Nanobody substitutions against a type III secretion system chaperone

The target is a type III secretion system chaperone from a Candidatus Competibacteraceae bacterium.

Target sequence: MSESQTLDELMIEAAELADLDEVIRVQEDRTAWLLGINDQDTVLAEWQEATRRMLFMLEIGPLPEQDRERWLREVLYYNLLWRQTGGARIALLPPEERLQLLLDVHAEQLGATQIVTVLDNLAQVAQAWRKTLNIAAEGATEQETTASSPSESPNHFIRV

Starting nanobody, numbered sequentially along the chain: QVQLQESGGGLVQAGGSLRLSCAASGRISAIFRMGWYRQAPGKERELVATILLFELTHYADSVRGRFTIARDNAKNTVYLQMNSLNPEDTAVYYCNAYIFLEGTFSLKEYWGQGTQVTVSS

Predicted structure:
């Protein structure tokens, strides 16, 4: 049984535990999968043979047109929190300059439960960034009201 | 196990000023974002101001130029300086934060209980 077949079984197990929408093997000569978390989030998981790490990547969205230098500075400060995020960091994908959230997990720590936790954490962080970016891009009241109302429920969060 | 505690609300005359504070306590690893929302009677809760990790801030149009948000990361505290208050600023003001918890890499949203600001004419 090849290592890629063992990793295929791991991704299927994780997808079942997380009740993912989709798991798609990307290409035969890449050990990589697209993991559909919900209608809005798709995570690329790719095995890095040389380092024996699984890289998880989730797109946040485009870098805003205004205040680009200040946004990039904030991203760099976020990356300084590597201990608090478990090694998560944001990179800029050329040529369109789209913000990507990245995290890698070593094979010794890679299991189905760990993958589920990683996916949930990445989705939460990406969603927090997208909400913040949306406030800045089009004015808080108009864009925020339209974009955030249908997908968020007050019942999910406890209020005192 | 995080709590947000607001202070600084109260009654003030139109044209006056107030300074709100919100301190986050508990098992906090880092604070991604802090902010203030408000809700007037019969209206939906609306954004007032937010501040990210460093200094990037955003304000609602209705308060821009009059309100200033700042944070003190050493104290896990956010402040809202409210100047030139008018009766339309009367609302309950809620602290909001996105916080990384100690012991996990989880990012969670928290809300304070709110503090009343009343601006009389």
């Amino acid at each position: 049984m090849s290592e890629s077949q063992t990793l295929d079984e791991l991704m299927i197990e994780a997808a079942e535990l997380a009740d993912l929408d989709e798991v798609i093997r990307v290409q035969e000569d890449r050990t990589a999968w697209l993991l559909g978390i919900n209608d809005q989030d798709t995570v690329l998981a790719e095995w890095q043979e040389a380092t024996r790490r699984m890289l998880f990547m989730l797109e946040i969205g485009p870098l805003p047109e205004q205040d680009r230098e200040r946004w990039l500075r904030e991203v760099l400060y976020y990356n300084l929190l590597w201990r608090q995020t478990g090694g998560a960091r944001i990179a800029l994908l050329p040529p369109e300059e789209r913000l990507q959230l990245l995290l890698d997990v070593h094979a010794e720590q890679l299991g189905a439960t760990q993958i589920v936790t990683v996916l949930d954490n990445l989705a939460q962080v990406a969603q927090a960034w997208r909400k913040t970016l949306n406030i800045a891009a089009e004015g808080a009241t108009e864009q925020e009201t339209t974009a955030s109302s249908p997908s968020e429920s007050p019942n999910h969060f406890i209020r005192v | 196990q995080v709590q947000l505690q607001e202070s600084g609300g109260g009654l003030v005359q139109a044209g006056g000023s107030l300074r709100l504070s919100c301190a986050a306590s508990g098992r906090i690893s880092a604070i991604f974002r802090m902010g203030w929302y408000r809700q007037a009677p019969g209206k939906e809760r609306e954004l007032v101001a937010t501040i990210l990790l460093f200094e990037l801030t955003h304000y609602a149009d209705s308060v821009r130029g009059r309100f200033t948000i700042a944070r003190d990361n050493a104290k896990n505290t956010v402040y809202l300086q409210m100047n030139s208050l008018n009766p339309e600023d009367t609302a309950v003001y809620y602290c909001n934060a996105y916080i990384f918890l100690e012991g996990t890499f989880s990012l969670k949203e928290y809300w304070g209980q709110g503090t009343q600001v009343t601006v009389s004419s």

All structures and binding effects here are computed predictions, plausible but not measured.

Problem 1. The starting nanobody is the first template. What follows from A to L at position 30 (CDR1) with F to K at position 54 (CDR2)?

Solution. The pair is predicted to improve binding and becomes the template. Binder L30 keeps alanine's contacts with target L81 and Q84, perhaps filling the space better. K54, like phenylalanine, lies against target Y77 and makes a backbone hydrogen bond to target E74. As the pose shifts, binder S29 and T104 gain hydrogen bonds to target Q84 and N121 respectively, while binder L53 leaves target L81. Neither substitution can be credited alone.

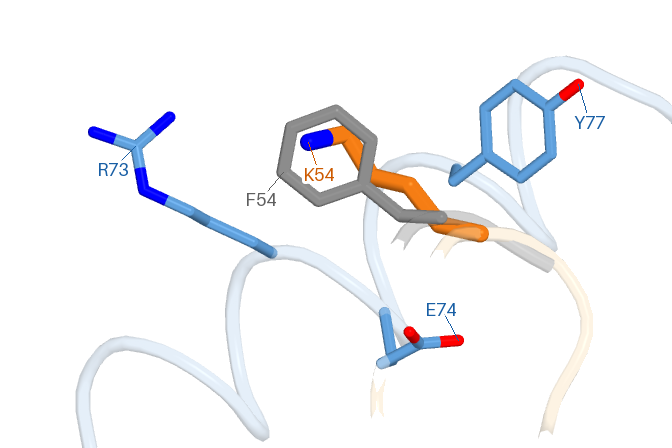
F to K at position 54 near target R73, E74 and Y77, with the old side chain gray, the new one orange and target residues blue. Here and below, any dashes link polar atoms that lie close in one sampled model; only those that persist from model to model count as bonds in the text.

Problem 2. How does F to P at position 100, in CDR3, fare?

Solution. It is predicted to impair binding severely, so the template stays. Binder F100 nestles against target Y78, T85 and V125, whereas the variant cannot be placed reliably. Proline probably cannot span this patch and may also distort the loop.

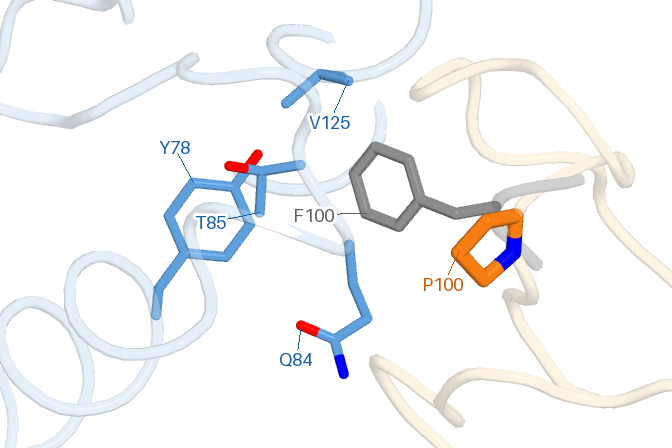
F to P at position 100, with target Y78, T85 and V125.

Problem 3. What does F to T at position 105, in CDR3, do?

Solution. This substitution is predicted to impair binding greatly and is dropped. Binder F105 covers target Q84, T85 and G86, at a helix end; with threonine, no dependable complex emerges. A broad ring plausibly suits this surface better than a short polar branch.

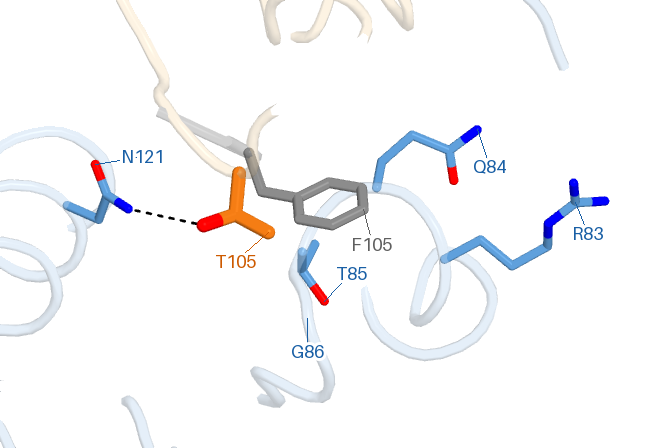
F to T at position 105, beside target Q84, T85 and G86.

Problem 4. What if H to W at position 58, in CDR2, accompanies F to T at position 105?

Solution. The combination is predicted to impair binding sharply and is discarded. Binder H58 normally meets target W71, I135 and A136, but this variant's placement is uncertain. Threonine at 105 has that effect alone, so we learn only that tryptophan does not rescue it.

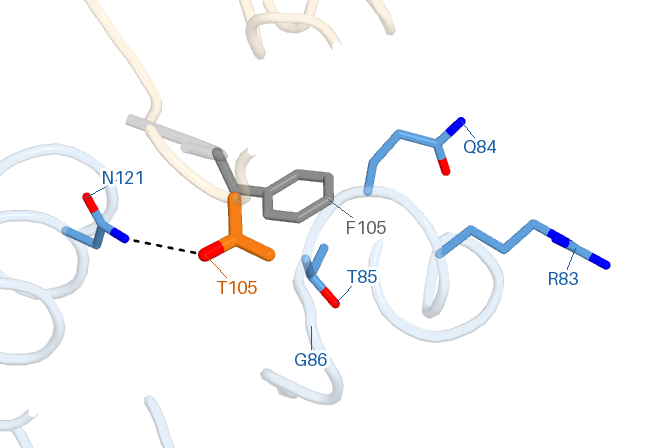
F to T at position 105, with target R83 through G86 and N121.

Problem 5. What comes of K to L at position 108, in CDR3?

Solution. Leucine is predicted to improve binding and joins the template. Binder K108 has no consistent partner, and L108 only grazes target Q124. The pose shifts, however, and neighboring binder L107 gains contact with target A128. The benefit may be indirect, through better seating of the loop.

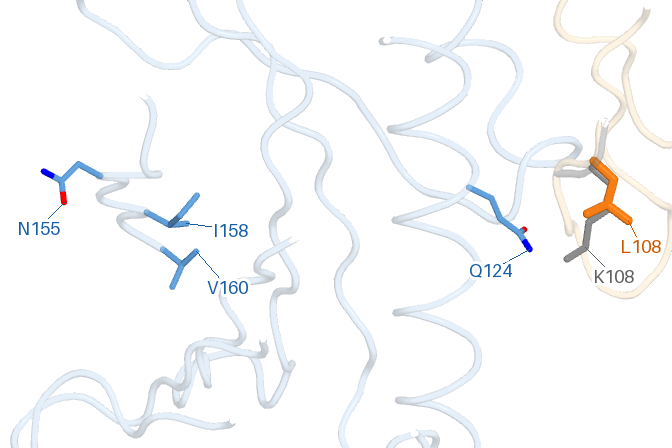
K to L at position 108, with target Q124, N155, I158 and V160.

Problem 6. How does R to L at position 33 (CDR1) fare with L to Y at position 107 (CDR3)?

Solution. Together they are predicted to impair binding markedly, and the variant is set aside. Binder L33 loses arginine's hydrogen bond to target T132 and hardly reaches that residue. Y107 keeps leucine's contacts with target Q124 and A128 but loses V125 and the backbone hydrogen bond to Q124. In the shifted pose, binder Y98 leaves target A128 and binder T104 loses its bond to target N121. Tyrosine may be too bulky, though this pair cannot assign blame.

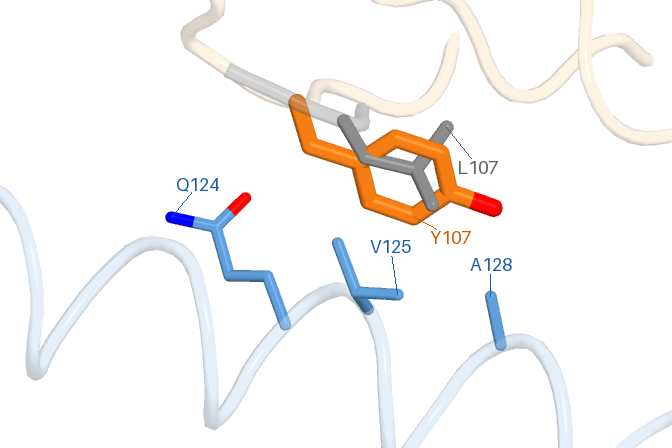
L to Y at position 107, against target Q124, V125 and A128.

Problem 7. Within CDR2, what is the effect of L to F at position 52 with L to I at position 56?

Solution. The pair is predicted to impair binding, so both leucines stay. Binder F52 retains target W71, E74 and T132 and adds W129, while I56 preserves the contacts with target R70, W71 and E74. But the pose moves: binder L53 loses its backbone hydrogen bond to target E74, and binder E55 approaches that like-charged residue. Those costs may outweigh the added packing.

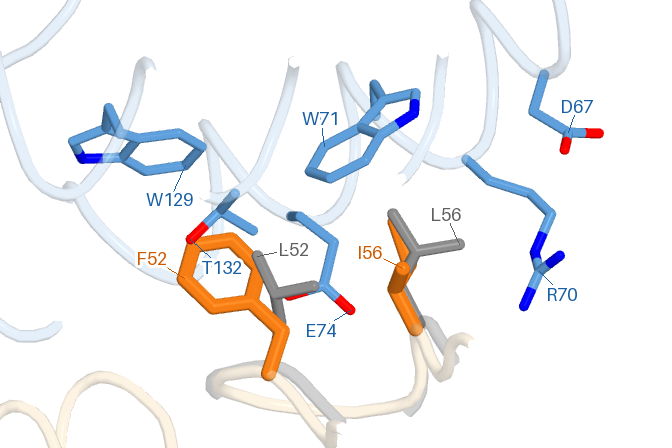
L to F at position 52 and L to I at position 56, among target R70, W71, E74, W129 and T132.

Problem 8. What happens with E to D at position 109, in CDR3?

Solution. Predicted binding is essentially unchanged, and the template keeps glutamate. Binder E109 brushes target K131, while D109 brushes target H156. Neither acid appears to contribute much.

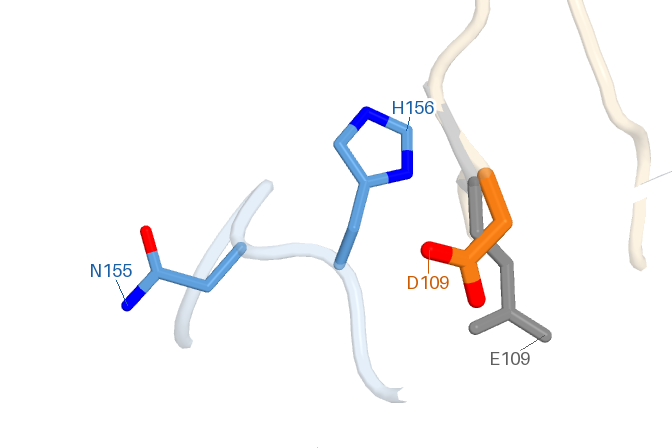
E to D at position 109 near target N155 and H156, with the old binder overlaid on the new pose.

Problem 9. What results from S to A at position 29 (CDR1) with F to G at position 105 (CDR3)?

Solution. This variant is predicted to impair binding and is not kept. Binder A29 touches target Q84 but loses serine's hydrogen bonds to it. G105 gives up target Q84, T85 and G86, merely skimming N121. Either loss could matter. The contacts do not explain why this variant suffers less than the one with threonine at 105.

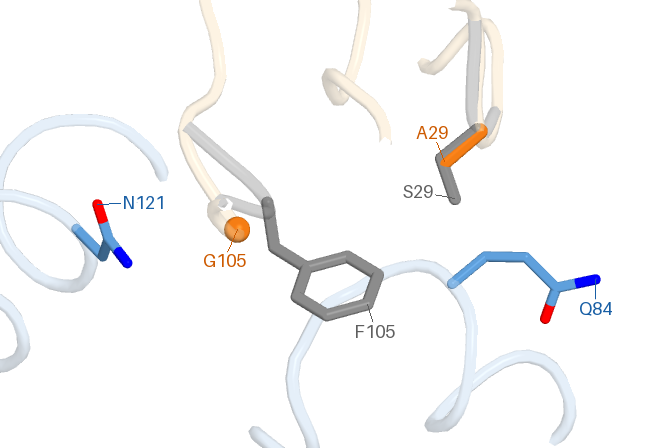
F to G at position 105 and S to A at position 29 near target Q84 and N121, with the old binder overlaid on the new pose.

Problem 10. How do L to R at position 53 (CDR2) and S to R at position 106 (CDR3) fare together?

Solution. They are predicted to impair binding heavily, and neither is retained. Binder R53 touches target L81 but abandons leucine's packing against Y77 and Y78 and its backbone hydrogen bond to E74. R106 replaces serine's faint contacts with target N121 and Q124 by a salt bridge to D120. Meanwhile, binder L56 loses its bond to target E74, and binder L107 its packing against target Q124 and A128. The salt bridge apparently cannot repay these losses.

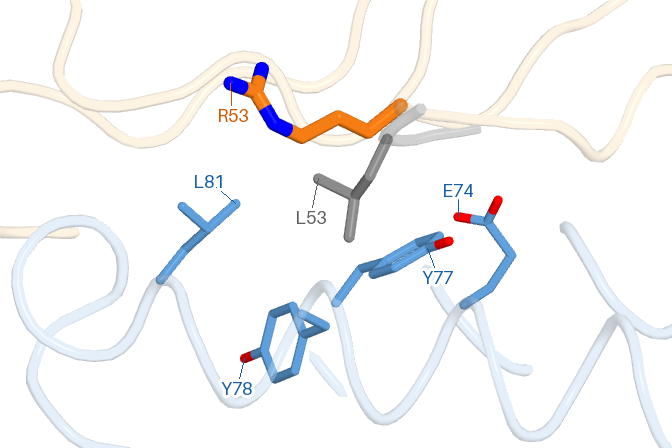
L to R at position 53, with target E74, Y77, Y78 and L81.

Problem 11. What does L to R at position 52, in CDR2, do?

Solution. Arginine is predicted to impair binding drastically, so the template stands. Binder L52 fits among target W71, E74 and T132, whereas the variant finds no convincing position. Despite the nearby acid, this site probably prefers a compact nonpolar side chain.

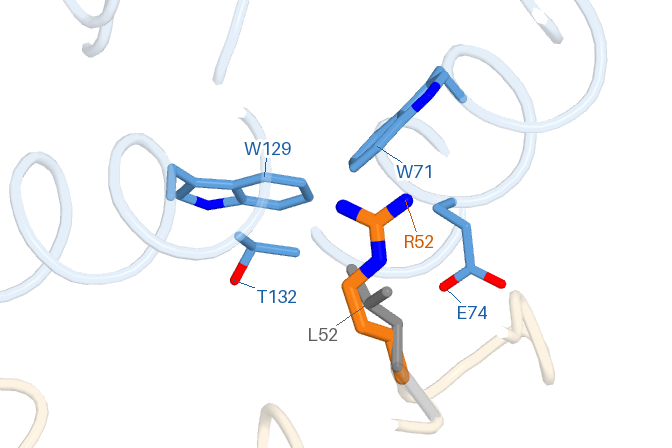
L to R at position 52 near target W71, E74, W129 and T132, with the variant overlaid on the template's pose.

Problem 12. What follows from L to F at position 107, in CDR3?

Solution. It is predicted to impair binding strongly and is dropped. Binder F107 still contacts target Q124, V125 and A128, but its backbone hydrogen bond moves from Q124 to N121. Binder F105 also gains a backbone bond to target N121, while binder T104 loses its own. These changes do not clearly explain so large an effect, but, as with tyrosine, a ring may unseat the loop.

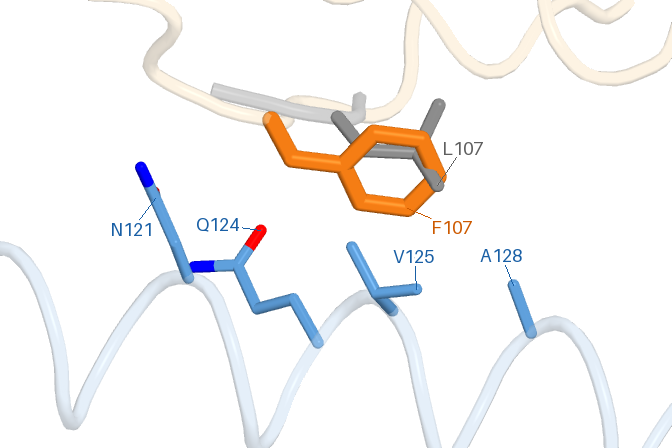
L to F at position 107, with target N121, Q124, V125 and A128.

Problem 13. How does F to L at position 100, in CDR3, fare?

Solution. Leucine is predicted to impair binding severely, and phenylalanine stays. As with proline, the complex cannot be modelled reliably. Hydrophobicity alone seems insufficient: target Y78, T85 and V125 may need the ring's reach and flat face.

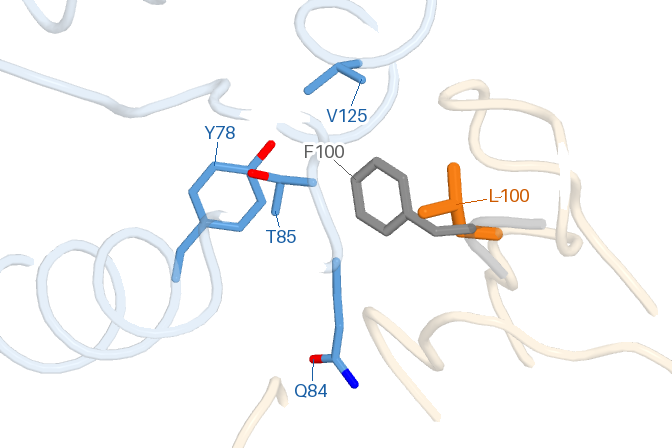
F to L at position 100, beside target Y78, T85 and V125.

Problem 14. In CDR2, what comes of T to W at position 50 with L to R at position 52?

Solution. The pair is predicted to impair binding greatly and is discarded. Binder T50 only skims target I135, and the variant has no trustworthy placement. Arginine at 52 does this alone, leaving tryptophan's own effect unknown.

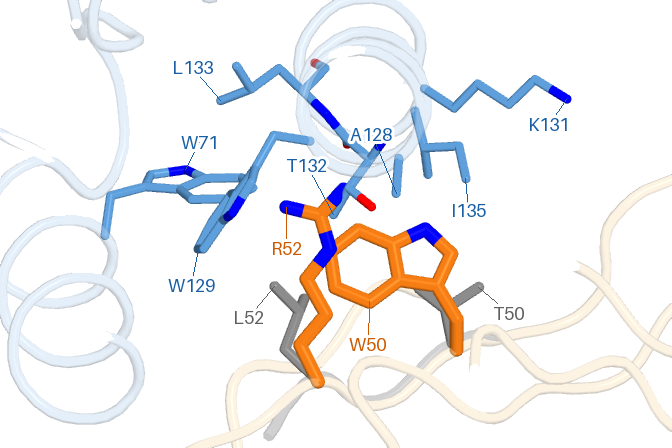
L to R at position 52 and T to W at position 50 near target W71, T132 and I135, with the variant overlaid on the template's pose.

Problem 15. What is the effect of R to L at position 33 (CDR1) with E to D at position 55 (CDR2)?

Solution. This combination is predicted to improve binding and becomes the template. Binder D55 keeps the backbone hydrogen bond to target E74 and adds a backbone bond and salt bridge to target R70, although its charge lies near E74. L33 gives up arginine's bond to target T132 and only grazes K131 and T132. The pose shifts, and binder framework residue Y37 gains a hydrogen bond to target K131. Neither substitution is isolated, but leucine at 33 is evidently tolerable here, which points to tyrosine at 107 as the likelier cause in Problem 6.

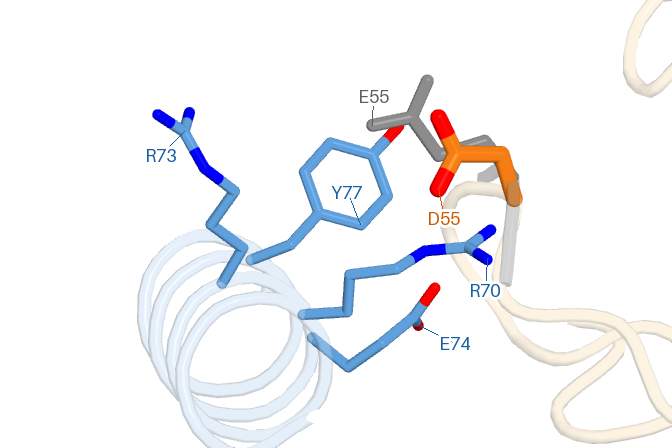
E to D at position 55, with target R70, R73, E74 and Y77.

This last variant is the best overall. It carries L30, L33, K54, D55 and L108, and is predicted to improve binding greatly over the start, with a confidently modelled interface.

Final sequence: QVQLQESGGGLVQAGGSLRLSCAASGRISLIFLMGWYRQAPGKERELVATILLKDLTHYADSVRGRFTIARDNAKNTVYLQMNSLNPEDTAVYYCNAYIFLEGTFSLLEYWGQGTQVTVSS

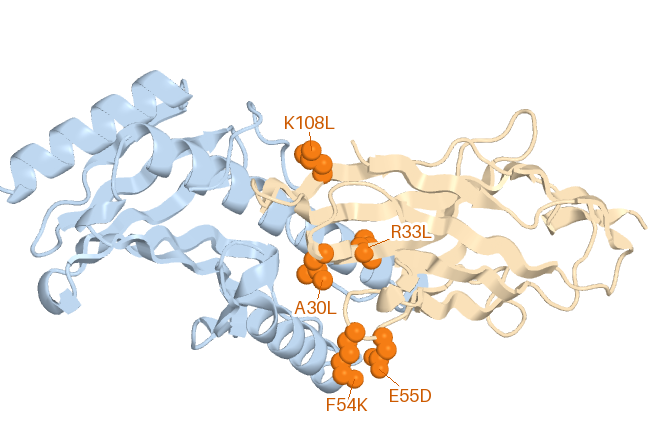
The final complex, with the target pale blue, the binder pale orange and side chains that differ from the start as orange spheres.

The predictions favor a binder that lays nonpolar side chains against the target's helices and secures them with backbone hydrogen bonds. In CDR2, they favor leucine at 52 beside target W71 and W129, leucine at 53 against target Y77 and Y78, and a backbone from 53 to 56 that bonds to target E74. A short acid at 55 can pair with target R70. In CDR1, serine at 29 and leucine at 30 suit target Q84 and L81.

In CDR3, they favor phenylalanine at 100 for target Y78, T85 and V125, phenylalanine at 105 for target Q84 through G86, and leucine at 107 for target Q124, V125 and A128. Leucine is preferred to lysine at 108, while either acid serves at 109. The predictions argue against smaller residues at 100 or 105, rings at 107, arginine at 52, and new contacts gained at the expense of the backbone bonds to target E74.